# Redesigning a minibinder against an archaeal Toprim domain protein, edit by edit

The target is a Toprim domain-containing protein from Archaea, possibly shown here as a single domain.

Target sequence: MKRRAPLMTTWRLIEGMRAPRVPLHPRHEEAREVLAALQEDQTATSRPILVEGPRDVAALKALGLLGPFEVLNRGWDVSRRIAHLVETYGPRGSDGGPALHLLMDWDRTGGRLQTTFRRRLEAFDVKVDEEVRRVLMRCLKPETRTVEGMSGLIDILGVEGR

The starting binder, a 74-residue minibinder, was the first baseline: NEQENKELLKDIDYFFKLLIEDKDKHSSEYKIELAKRTFKRGKKLLDEEYAKILEKIFKIYYEKFKEQKKEANQ

Predicted structure:
């Protein structure tokens, strides 16, 4: 092992450039695919992604997602947060599908938030998508338990275009 | 059960309040549709004593929605 890592070192020196995509472990490829599908979905429907905080939005943007994004309001109680979501996004998206993507972290606190919001939104007959989170959790649990933590995986997960 | 019923009633009451206060986000027709949908679902999920309370709450807010619609058409 006498040579420097050639292209990855050069890429790190070129600020703002993304590394070319390379074949990955199947779980990382699956995670990349769901993020690409999510970008396409938002382009078609403007279906929002609900996350815990602004750092999660920053991570998703760094991965190439364009939004819309919805962040939990820290100053509101849960009932007010639910009422806001129901009024803003309605029971269904423009295509008759889910009103929003529910994407809390997949640590213990995030799991509790996910369950709470799913249950209380369903009581208003609001359909939510949980498939994106389910895939990301399954595929990325060894690397991160948070949406924000995906910012450390941009080279692997980044979505090109848009 | 009793705690879930109280929680849902509070959620619905807050939602109706927010709809009344929102003057520009949605049409009067859409607000009425959303309120009716929420009312029907709430009645299915709530025990009878709480569903009776919801009926009283809905009647009050429904009249307010109708007044907003009437004013918007004038």
């Amino acid at each position: 092992m006498k040579r420097r890592a050639p292209l990855m070192t050069t890429w790190r020196l070129i600020e703002g450039m993304r590394a070319p995509r390379v074949p990955l472990h199947p779980r990382h490829e699956e995670a990349r695919e769901v993020l690409a599908a999510l970008q396409e979905d938002q382009t078609a429907t403007s279906r929002p992604i609900l996350v815990e905080g602004p750092r999660d939005v920053a991570a998703l943007k760094a991965l190439g997602l364009l939004g819309p994004f919805e962040v939990l309001n820290r100053g509101w109680d849960v009932s007010r947060r639910i009422a806001h979501l129901v009024e803003t996004y309605g029971p269904r998206g423009s295509d008759g599908g889910p009103a929003l993507h529910l994407l809390m972290d997949w640590d213990r606190t995030g799991g509790r938030l996910q369950t709470t919001f799913r249950r209380r939104l369903e009581a208003f007959d609001v359909k939510v998508d949980e498939e994106v989170r389910r895939v990301l959790m399954r595929c990325l649990k060894p690397e991160t338990r948070t949406v924000e933590g995906m910012s450390g995986l941009i080279d692997i997960l980044g979505v090109e275009g848009r | 059960n009793e705690q879930e019923n109280k929680e849902l009633l509070k959620d619905i009451d807050y939602f109706f309040k927010l709809l009344i206060e929102d003057k520009d986000k949605h049409s009067s027709e859409y607000k009425i549709e959303l309120a009716k949908r929420t009312f029907k679902r709430g009645k299915k999920l709530l025990d009878e004593e709480y569903a009776k309370i919801l009926e009283k709450i809905f009647k009050i807010y429904y009249e307010k929605f109708k007044e907003q619609k009437k004013e918007a058409n004038q």

Every structure and every binding outcome below was computed; no laboratory affinity measurement supports any of them.

## Asparagine in place of Leu45

This edit fell in the binder's helix 2. The asparagine variant is thought to leave this binder less able to bind the target, so the baseline was kept. Leu45 had rested against the target's Ala123. With asparagine, the model gave no reliable placement of the binder, so no new contacts can be read. The likely reason is polarity: asparagine is a poorer partner than leucine for a small nonpolar residue.

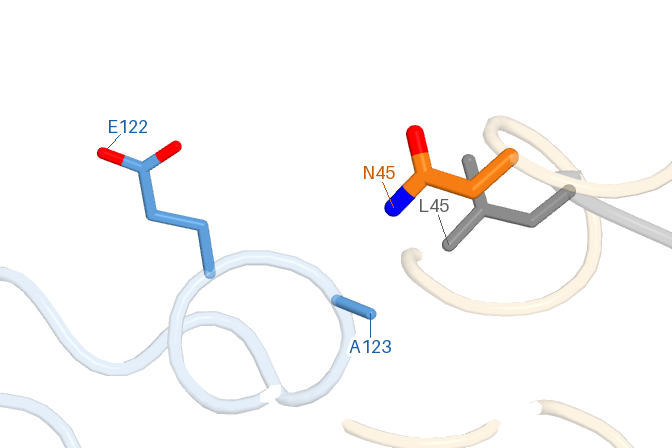
Asparagine in place of Leu45 on the binder, with the old side chain gray, the new one orange and the target's Glu122 and Ala123 blue. Dashes in these pictures mark polar contacts in a single prediction; some don't hold up in repeat predictions, and the text doesn't count them.

## Glutamine in place of Arg37 and methionine in place of Arg41

Both edits were in helix 2. Put simply, the pair is predicted to make this binder stick to the target less tightly, and the baseline stood. Both arginines had formed salt bridges with the target's Asp125. Arg41 also hydrogen-bonded to the backbone of Glu122, while Arg37 lay against Pro91 and uncomfortably near Arg92, a like charge. The variant's pose could not be trusted. Losing two positive charges beside Asp125 probably hurt, but the two edits cannot be separated.

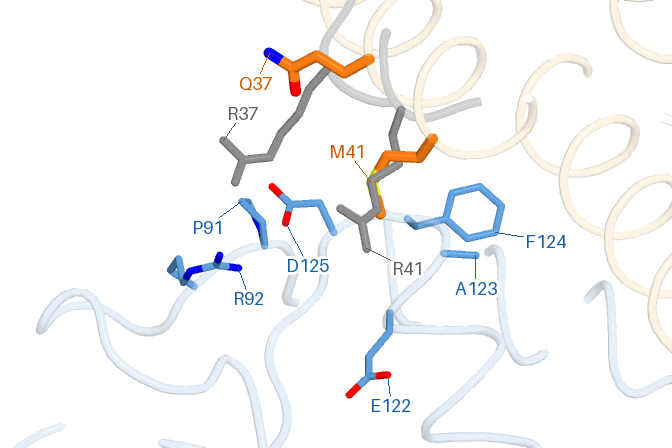
Glutamine in place of Arg37 and methionine in place of Arg41, with the target's Pro91, Arg92, Glu122, Ala123, Phe124 and Asp125.

## Glutamine in place of Leu19

Leu19 sits in helix 1. Glutamine here is worth a look, because it is predicted to impair binding to the target; the edit was dropped. The leucine had lain against the target's Glu87, and the variant yielded no dependable pose to show what glutamine did instead. One plausible reading is that the site valued leucine's nonpolar surface, which a polar side chain does not replace.

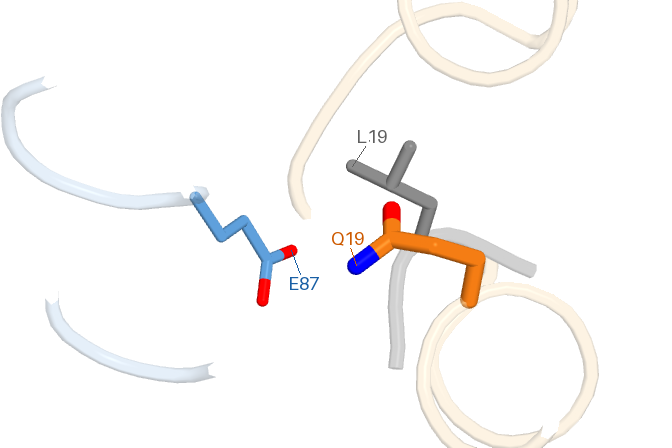
Glutamine in place of Leu19 on the binder, with the target's Glu87.

## Phenylalanine in place of Asp22

This edit was in the loop between the binder's helices. The phenylalanine variant is thought to leave this binder far less able to bind the target, and the baseline did not change. Asp22 had been close to Glu87 of the target, two negative charges side by side, so removing one might have seemed helpful. The model found no convincing pose for the variant, and the old contacts do not explain so large a predicted loss.

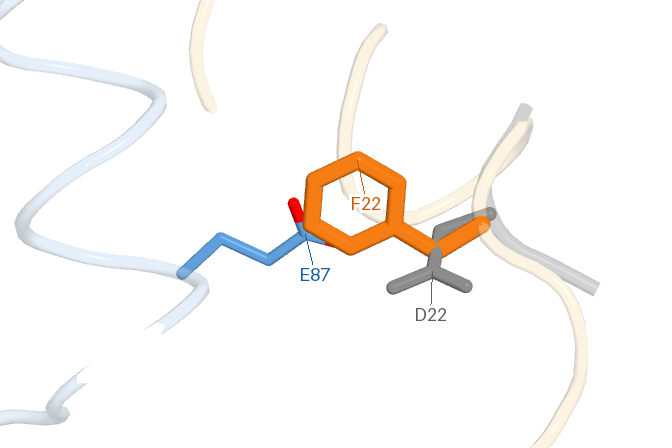
Phenylalanine in place of Asp22, laid onto the earlier design's pose, with the target's Glu87.

## Arginine in place of Glu7 and valine in place of Lys25

The first edit was in helix 1, the second in the loop. Put simply, together they are predicted to make this binder stick to the target much less tightly, and neither was carried forward. Glu7 had formed salt bridges with the target's Arg119 and Arg120. Lys25 had paired with Glu87 and hydrogen-bonded to Thr88. The new interface could not be resolved. Charge is the likely reason: one edit put a positive residue near two arginines, and the other removed a positive partner from Glu87.

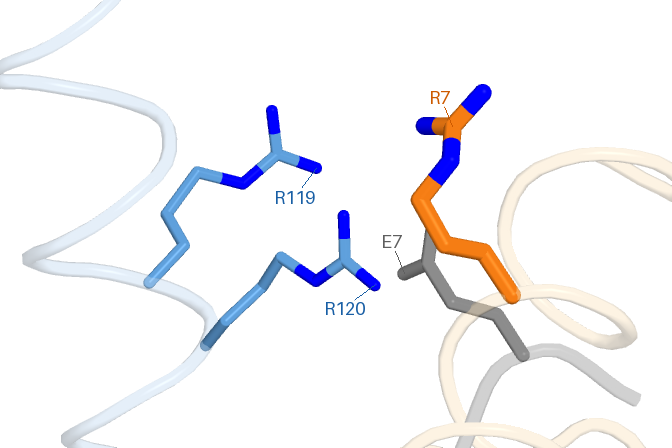
Arginine in place of Glu7 on the binder, with the target's Arg119 and Arg120.

## Glutamic acid in place of Asp11 and asparagine in place of Leu18

Both edits were in helix 1. This pair is worth a look, because it is predicted to impair binding to the target severely; the baseline was retained. Asp11 had hydrogen-bonded to the target's Ser79, formed a salt bridge with Arg120 and touched Phe124. Leu18 had lain against Ala83 and Glu87. No trustworthy pose emerged. Glutamic acid keeps the charge but is longer, and asparagine gives up nonpolar surface; either change could have contributed.

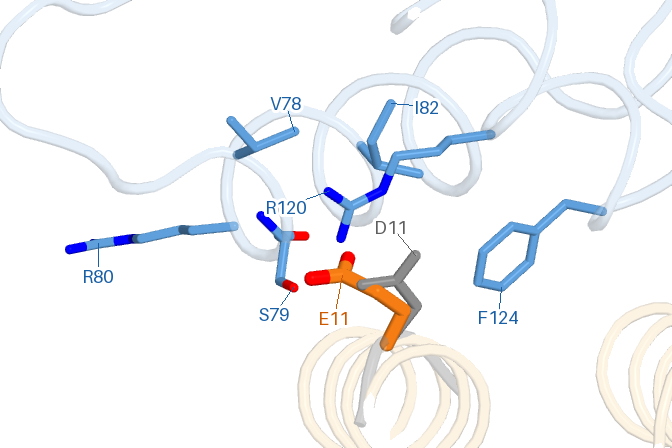
Glutamic acid in place of Asp11, laid onto the earlier design's pose, with the target's Val78, Ser79, Arg80, Ile82, Arg120 and Phe124.

## Tryptophan in place of Arg37 and tyrosine in place of Arg41

These helix 2 positions had been edited together before, and the baseline still had arginine at both. The doubly aromatic variant is thought to leave this binder far less able to bind the target, so the arginines stayed. At stake again were the salt bridges to the target's Asp125 and Arg41's hydrogen bond to the backbone of Glu122. The variant's pose was too uncertain to interpret. As with glutamine and methionine, the lost positive charge is a reasonable suspect, though the two positions remain entangled.

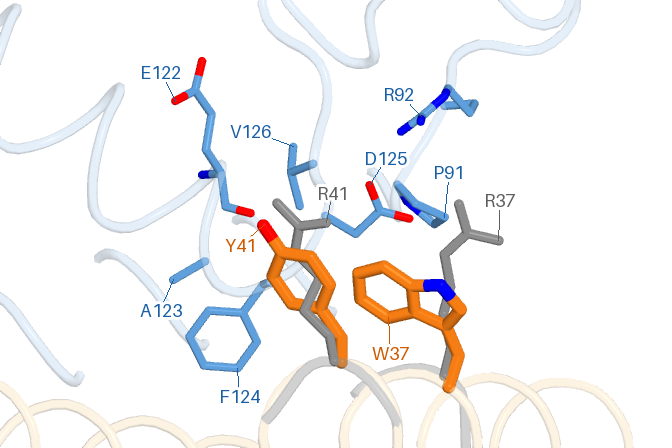
Tryptophan in place of Arg37 and tyrosine in place of Arg41, laid onto the earlier design's pose, with the target's Pro91, Arg92, Glu122, Ala123, Phe124, Asp125 and Val126.

## Phenylalanine in place of Lys25 and tryptophan in place of Tyr30

Lys25 is in the loop and Tyr30 in helix 2. Put simply, the two edits are predicted to make this binder stick to the target much less tightly, and both were discarded. Lys25 had its salt bridge with the target's Glu87 and its hydrogen bond to Thr88, whereas Tyr30 only grazed Gly90 and Pro91. The variant's contacts could not be established. The loss of Lys25's charge beside Glu87 may matter more, but no separate test shows it.

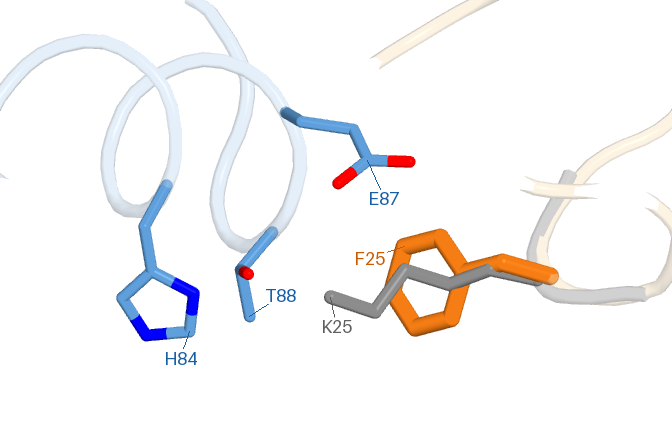
Phenylalanine in place of Lys25, laid onto the earlier design's pose, with the target's His84, Glu87 and Thr88.

## Arginine in place of Glu7

Here the helix 1 edit was made alone. It is worth a look, because it is predicted to impair binding to the target by itself; Glu7 was kept. The drop was plain, whereas the earlier pairing with valine at position 25 had a large one. Glu7's salt bridges with the target's Arg119 and Arg120 were at risk, and the model offered no firm new pose. Repulsion between like charges is the simplest explanation.

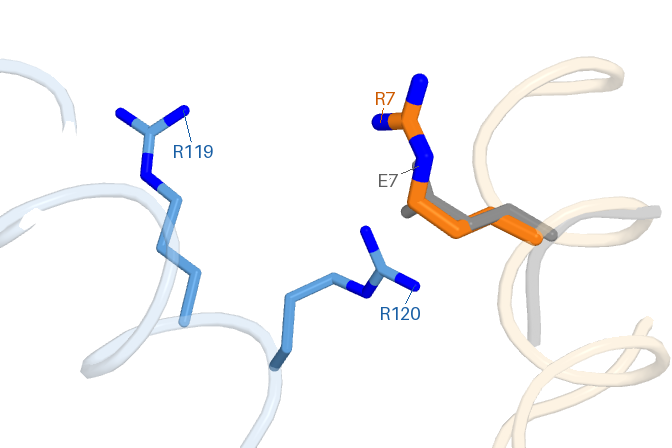
Arginine in place of Glu7 as a single edit, with the target's Arg119 and Arg120.

## Methionine in place of Asp22 and lysine in place of Arg41

One edit was in the loop, the other in helix 2. The combined variant is thought to leave this binder less able to bind the target, and the baseline remained. Asp22 had sat near the target's Glu87; Arg41 had bonded to the backbone of Glu122 and to Asp125. Lysine keeps the positive charge, so charge alone does not account for the result. With no dependable pose and two edits at once, the cause stays open.

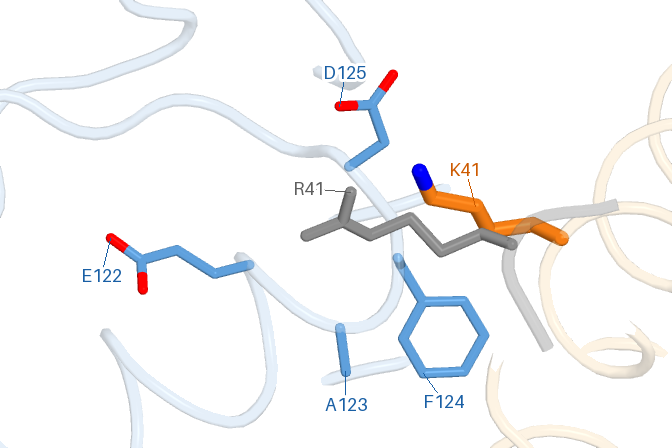
Lysine in place of Arg41 on the binder, with the target's Glu122, Ala123, Phe124 and Asp125.

## Glutamic acid in place of Asp11

This helix 1 edit was now tried without a partner. Put simply, it is predicted to make this binder stick to the target much less tightly, so Asp11 stayed. The single edit was enough for a large predicted loss, leaving asparagine's share in the earlier pair unknown. Asp11 had met the target's Ser79, Arg120 and Phe124, and no reliable pose replaced that arrangement. Since the charge is unchanged, the extra length of glutamic acid is the likely problem.

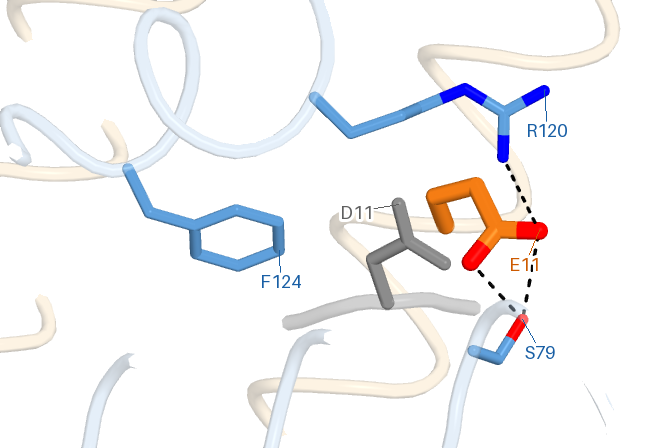
Glutamic acid in place of Asp11 as a single edit, with the target's Ser79, Arg120 and Phe124.

## Tyrosine in place of Leu18

This edit was in the middle of helix 1. Tyrosine is worth a look, because it is predicted to improve binding to the target greatly; it was carried forward into a new baseline. Leu18 had touched the target's Ala83 and Glu87; Tyr18 kept both and added His84. Elsewhere, Tyr14 gained Ala83, Tyr30 hydrogen-bonded to the backbone of Glu87, and Leu34 reached Val86. Lys25 lost its salt bridge with Glu87, and His26 its hydrogen bond to that residue's backbone. A larger, aromatic side chain probably suits this surface better.

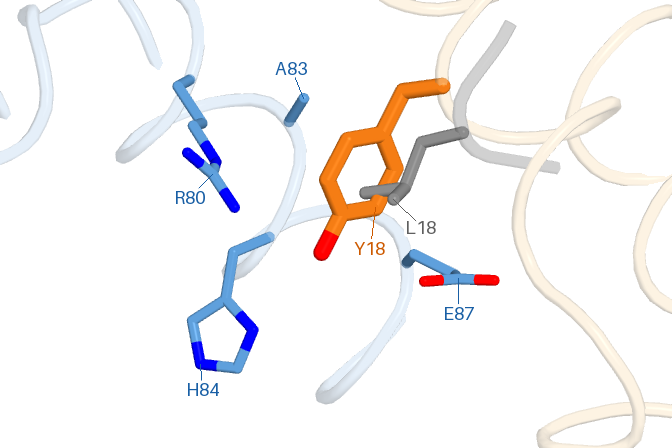
Tyrosine in place of Leu18 on the binder, with the target's Arg80, Ala83, His84 and Glu87.

## Methionine in place of Tyr18

The same position was edited again. The methionine variant is thought to leave this binder far less able to bind the target, and Tyr18 stayed in the baseline. Methionine still touched the target's Ala83 and Glu87 but lost His84. The contacts of Tyr30 with Glu87's backbone and of Leu34 with Val86 also went, while Lys25 regained its salt bridge with Glu87. That recovery evidently did not compensate, perhaps because methionine lacks an aromatic ring.

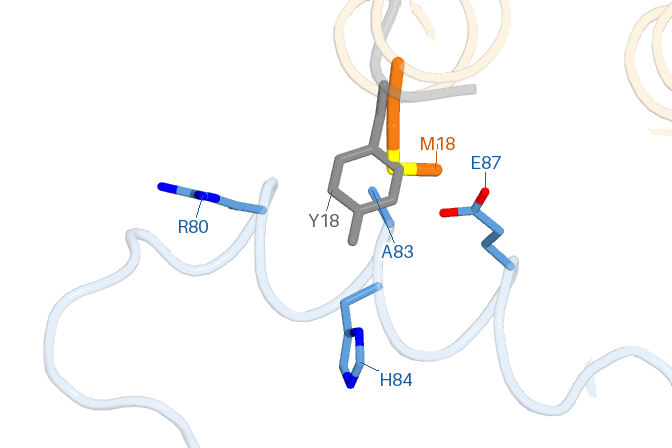
Methionine in place of Tyr18 on the binder, with the target's Arg80, Ala83, His84 and Glu87.

## Glutamine in place of Tyr18

Put simply, this polar edit is predicted to make the binder stick to the target less tightly than the baseline, which kept its tyrosine. Glutamine hydrogen-bonded to the backbone of the target's Ala83 and to Glu87, yet its contact with His84 disappeared. Tyr30 and Leu34 again lost their contacts with Glu87's backbone and Val86, and Arg37 left Pro91. Arg41 gained contacts with Ala123 and Phe124. As with methionine, the missing aromatic ring is a likely cause; new hydrogen bonds did not make up for it.

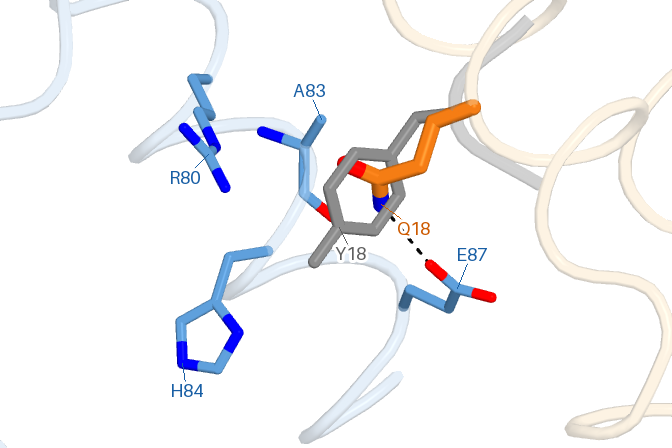
Glutamine in place of Tyr18 on the binder, with the target's Arg80, Ala83, His84 and Glu87.

## Alanine in place of Tyr14 and arginine in place of Lys25

The first edit was in helix 1, the second in the loop. This pair is worth a look, because it is predicted to improve binding to the target; both edits joined the baseline. Tyr14 had touched the target's Ser79, Arg80 and Ala83, while alanine kept only Ser79. Arg25 formed a salt bridge with Glu87, where Lys25 had made only slight contact. Tyr18 gained Arg80 and a hydrogen bond to His84, and Glu21 paired with Arg80. Less bulk at position 14 may have freed space near Arg80, but the credit cannot be divided.

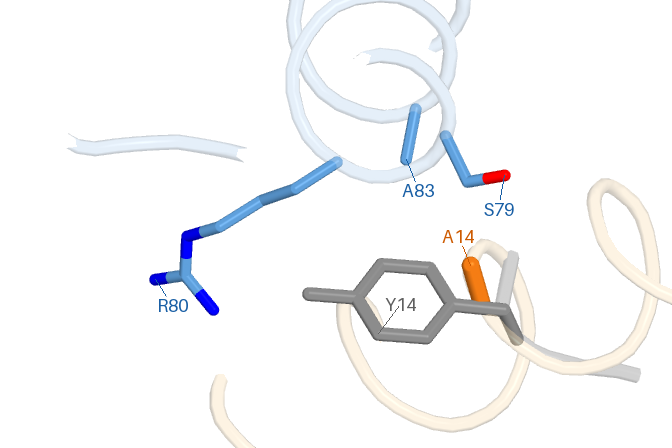
Alanine in place of Tyr14 on the binder, with the target's Ser79, Arg80 and Ala83.

## Arginine in place of Lys10 and lysine in place of Glu21

Both edits were in helix 1. The variant is thought to leave this binder less able to bind the target, and neither edit was kept. Position 10 changed little, with only a light touch on the target's Ser79 before and after. Glu21, however, had a salt bridge with Arg80, and Lys21 held no lasting contact; Tyr18 also lost Arg80. Placing a positive charge near that arginine is the likelier fault, though the edits were not tested apart.

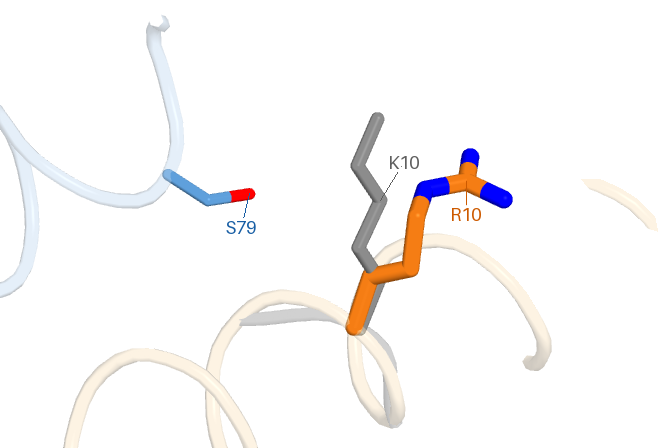
Arginine in place of Lys10 on the binder, with the target's Ser79.

## Leucine in place of Ile12 and lysine in place of His26

One edit was in helix 1, the other in the loop. Put simply, the pair is predicted to make this binder stick to the target more tightly, and it became part of the baseline. Leu12 touched the target's Phe124 just as Ile12 had. Lys26 stayed against Glu87 but lost histidine's hydrogen bond to it, while Leu19 regained contact with Glu87. These modest shifts do not clearly explain the gain.

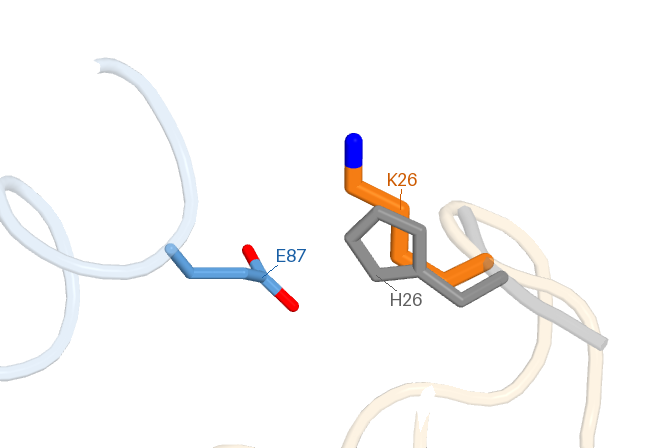
Lysine in place of His26 on the binder, with the target's Glu87.

## Tryptophan in place of Glu7 and tryptophan in place of Tyr18

Both edits were in helix 1. This double edit is worth a look, because it is predicted to impair binding to the target severely; the baseline was left alone. Trp7 touched the target's Arg120 and Ala123 but gave up the salt bridges with Arg119 and Arg120, only partly offset by a new one from Glu4 to Arg119. Trp18 gained Trp76 but lost the hydrogen bond to His84. Glu21's salt bridge with Arg80 vanished too. Lost charge pairing is a plausible cause, with the blame unassigned between the edits.

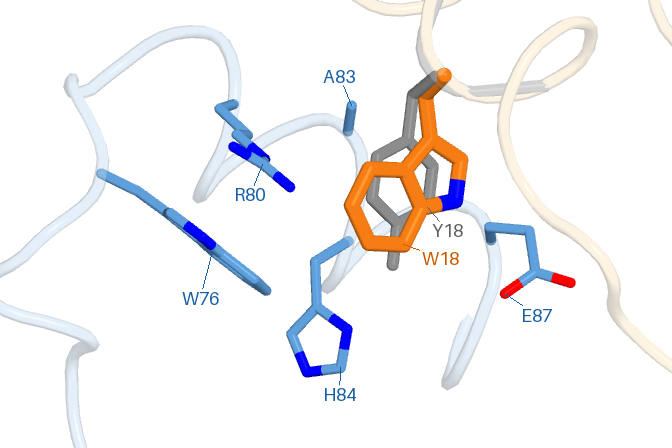
Tryptophan in place of Tyr18 on the binder, with the target's Trp76, Arg80, Ala83, His84 and Glu87.

## Leucine in place of Phe15

This edit was in helix 1. The leucine variant is thought to leave this binder better able to bind the target, and it was carried forward. Phe15 had touched the target's Ala83, Val86, Glu87 and Phe124; Leu15 kept all but Glu87. Around it, Leu8 reached Phe124, Tyr30 hydrogen-bonded to the backbone of Glu87, and Leu34 met Val86. The smaller side chain may have let these neighbors settle closer.

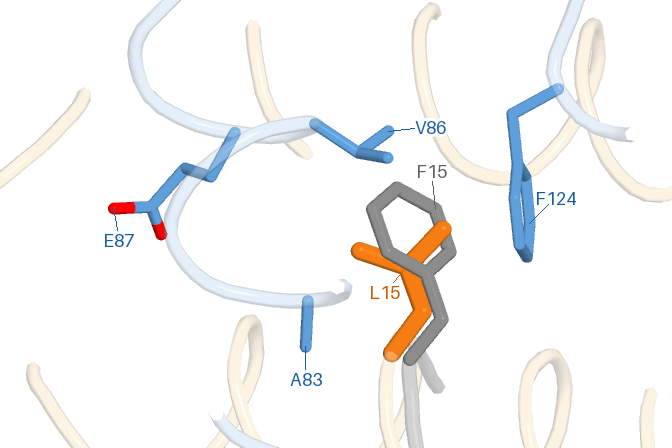
Leucine in place of Phe15 on the binder, with the target's Ala83, Val86, Glu87 and Phe124.

## The final design

The last baseline was the best design overall, with a large predicted gain over the start. It carries Leu12, Ala14, Leu15, Tyr18, Arg25 and Lys26: NEQENKELLKDLDALFKYLIEDKDRKSSEYKIELAKRTFKRGKKLLDEEYAKILEKIFKIYYEKFKEQKKEANQ

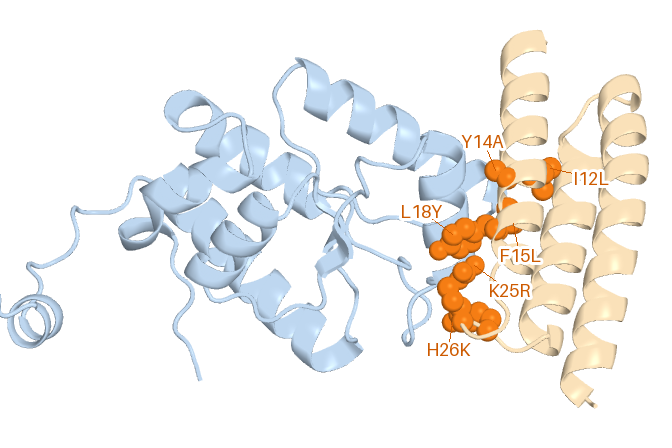
The whole final complex, with the target pale blue, the binder pale orange and the side chains that differ from the start shown as orange spheres.

## What this target wants from a binder

The predictions favor a helix 1 that combines nonpolar contacts with well-placed acids. Position 18 carries the clearest lesson: tyrosine, which meets the target's Arg80, Ala83, His84 and Glu87, outperformed leucine, methionine and glutamine. Tryptophan there failed only alongside a second edit, so it is not settled. Position 15 favors leucine over phenylalanine, against Ala83, Val86 and Phe124. Leucine is also the better-supported choice at 19 and 45, where the polar replacements tested lost ground.

Near the target's Arg119 and Arg120, the predictions favor an acid at position 7, and arginine there should be avoided. Position 11 favors aspartic acid specifically, since glutamic acid was much worse. Glutamic acid at 21 appears useful beside Arg80, though its replacement by lysine was tested only in a pair.

Glu87 seems to want a positive partner at position 25. Arginine was part of an improving pair, while valine and phenylalanine were in failing ones. Aspartic acid at 22 is best left alone despite its nearness to Glu87: phenylalanine was much worse, for reasons the contacts do not show. In helix 2, arginine at 41 looks worth keeping for the backbone of Glu122 and Ala123 and for Asp125, although every replacement there came with another edit.

Alanine at 14, leucine at 12 and lysine at 26 also arrived in pairs, so their separate value is unproven. Above all, the predictions advise against putting positive charge beside the target's arginines, or trading a charged partner for bulk alone.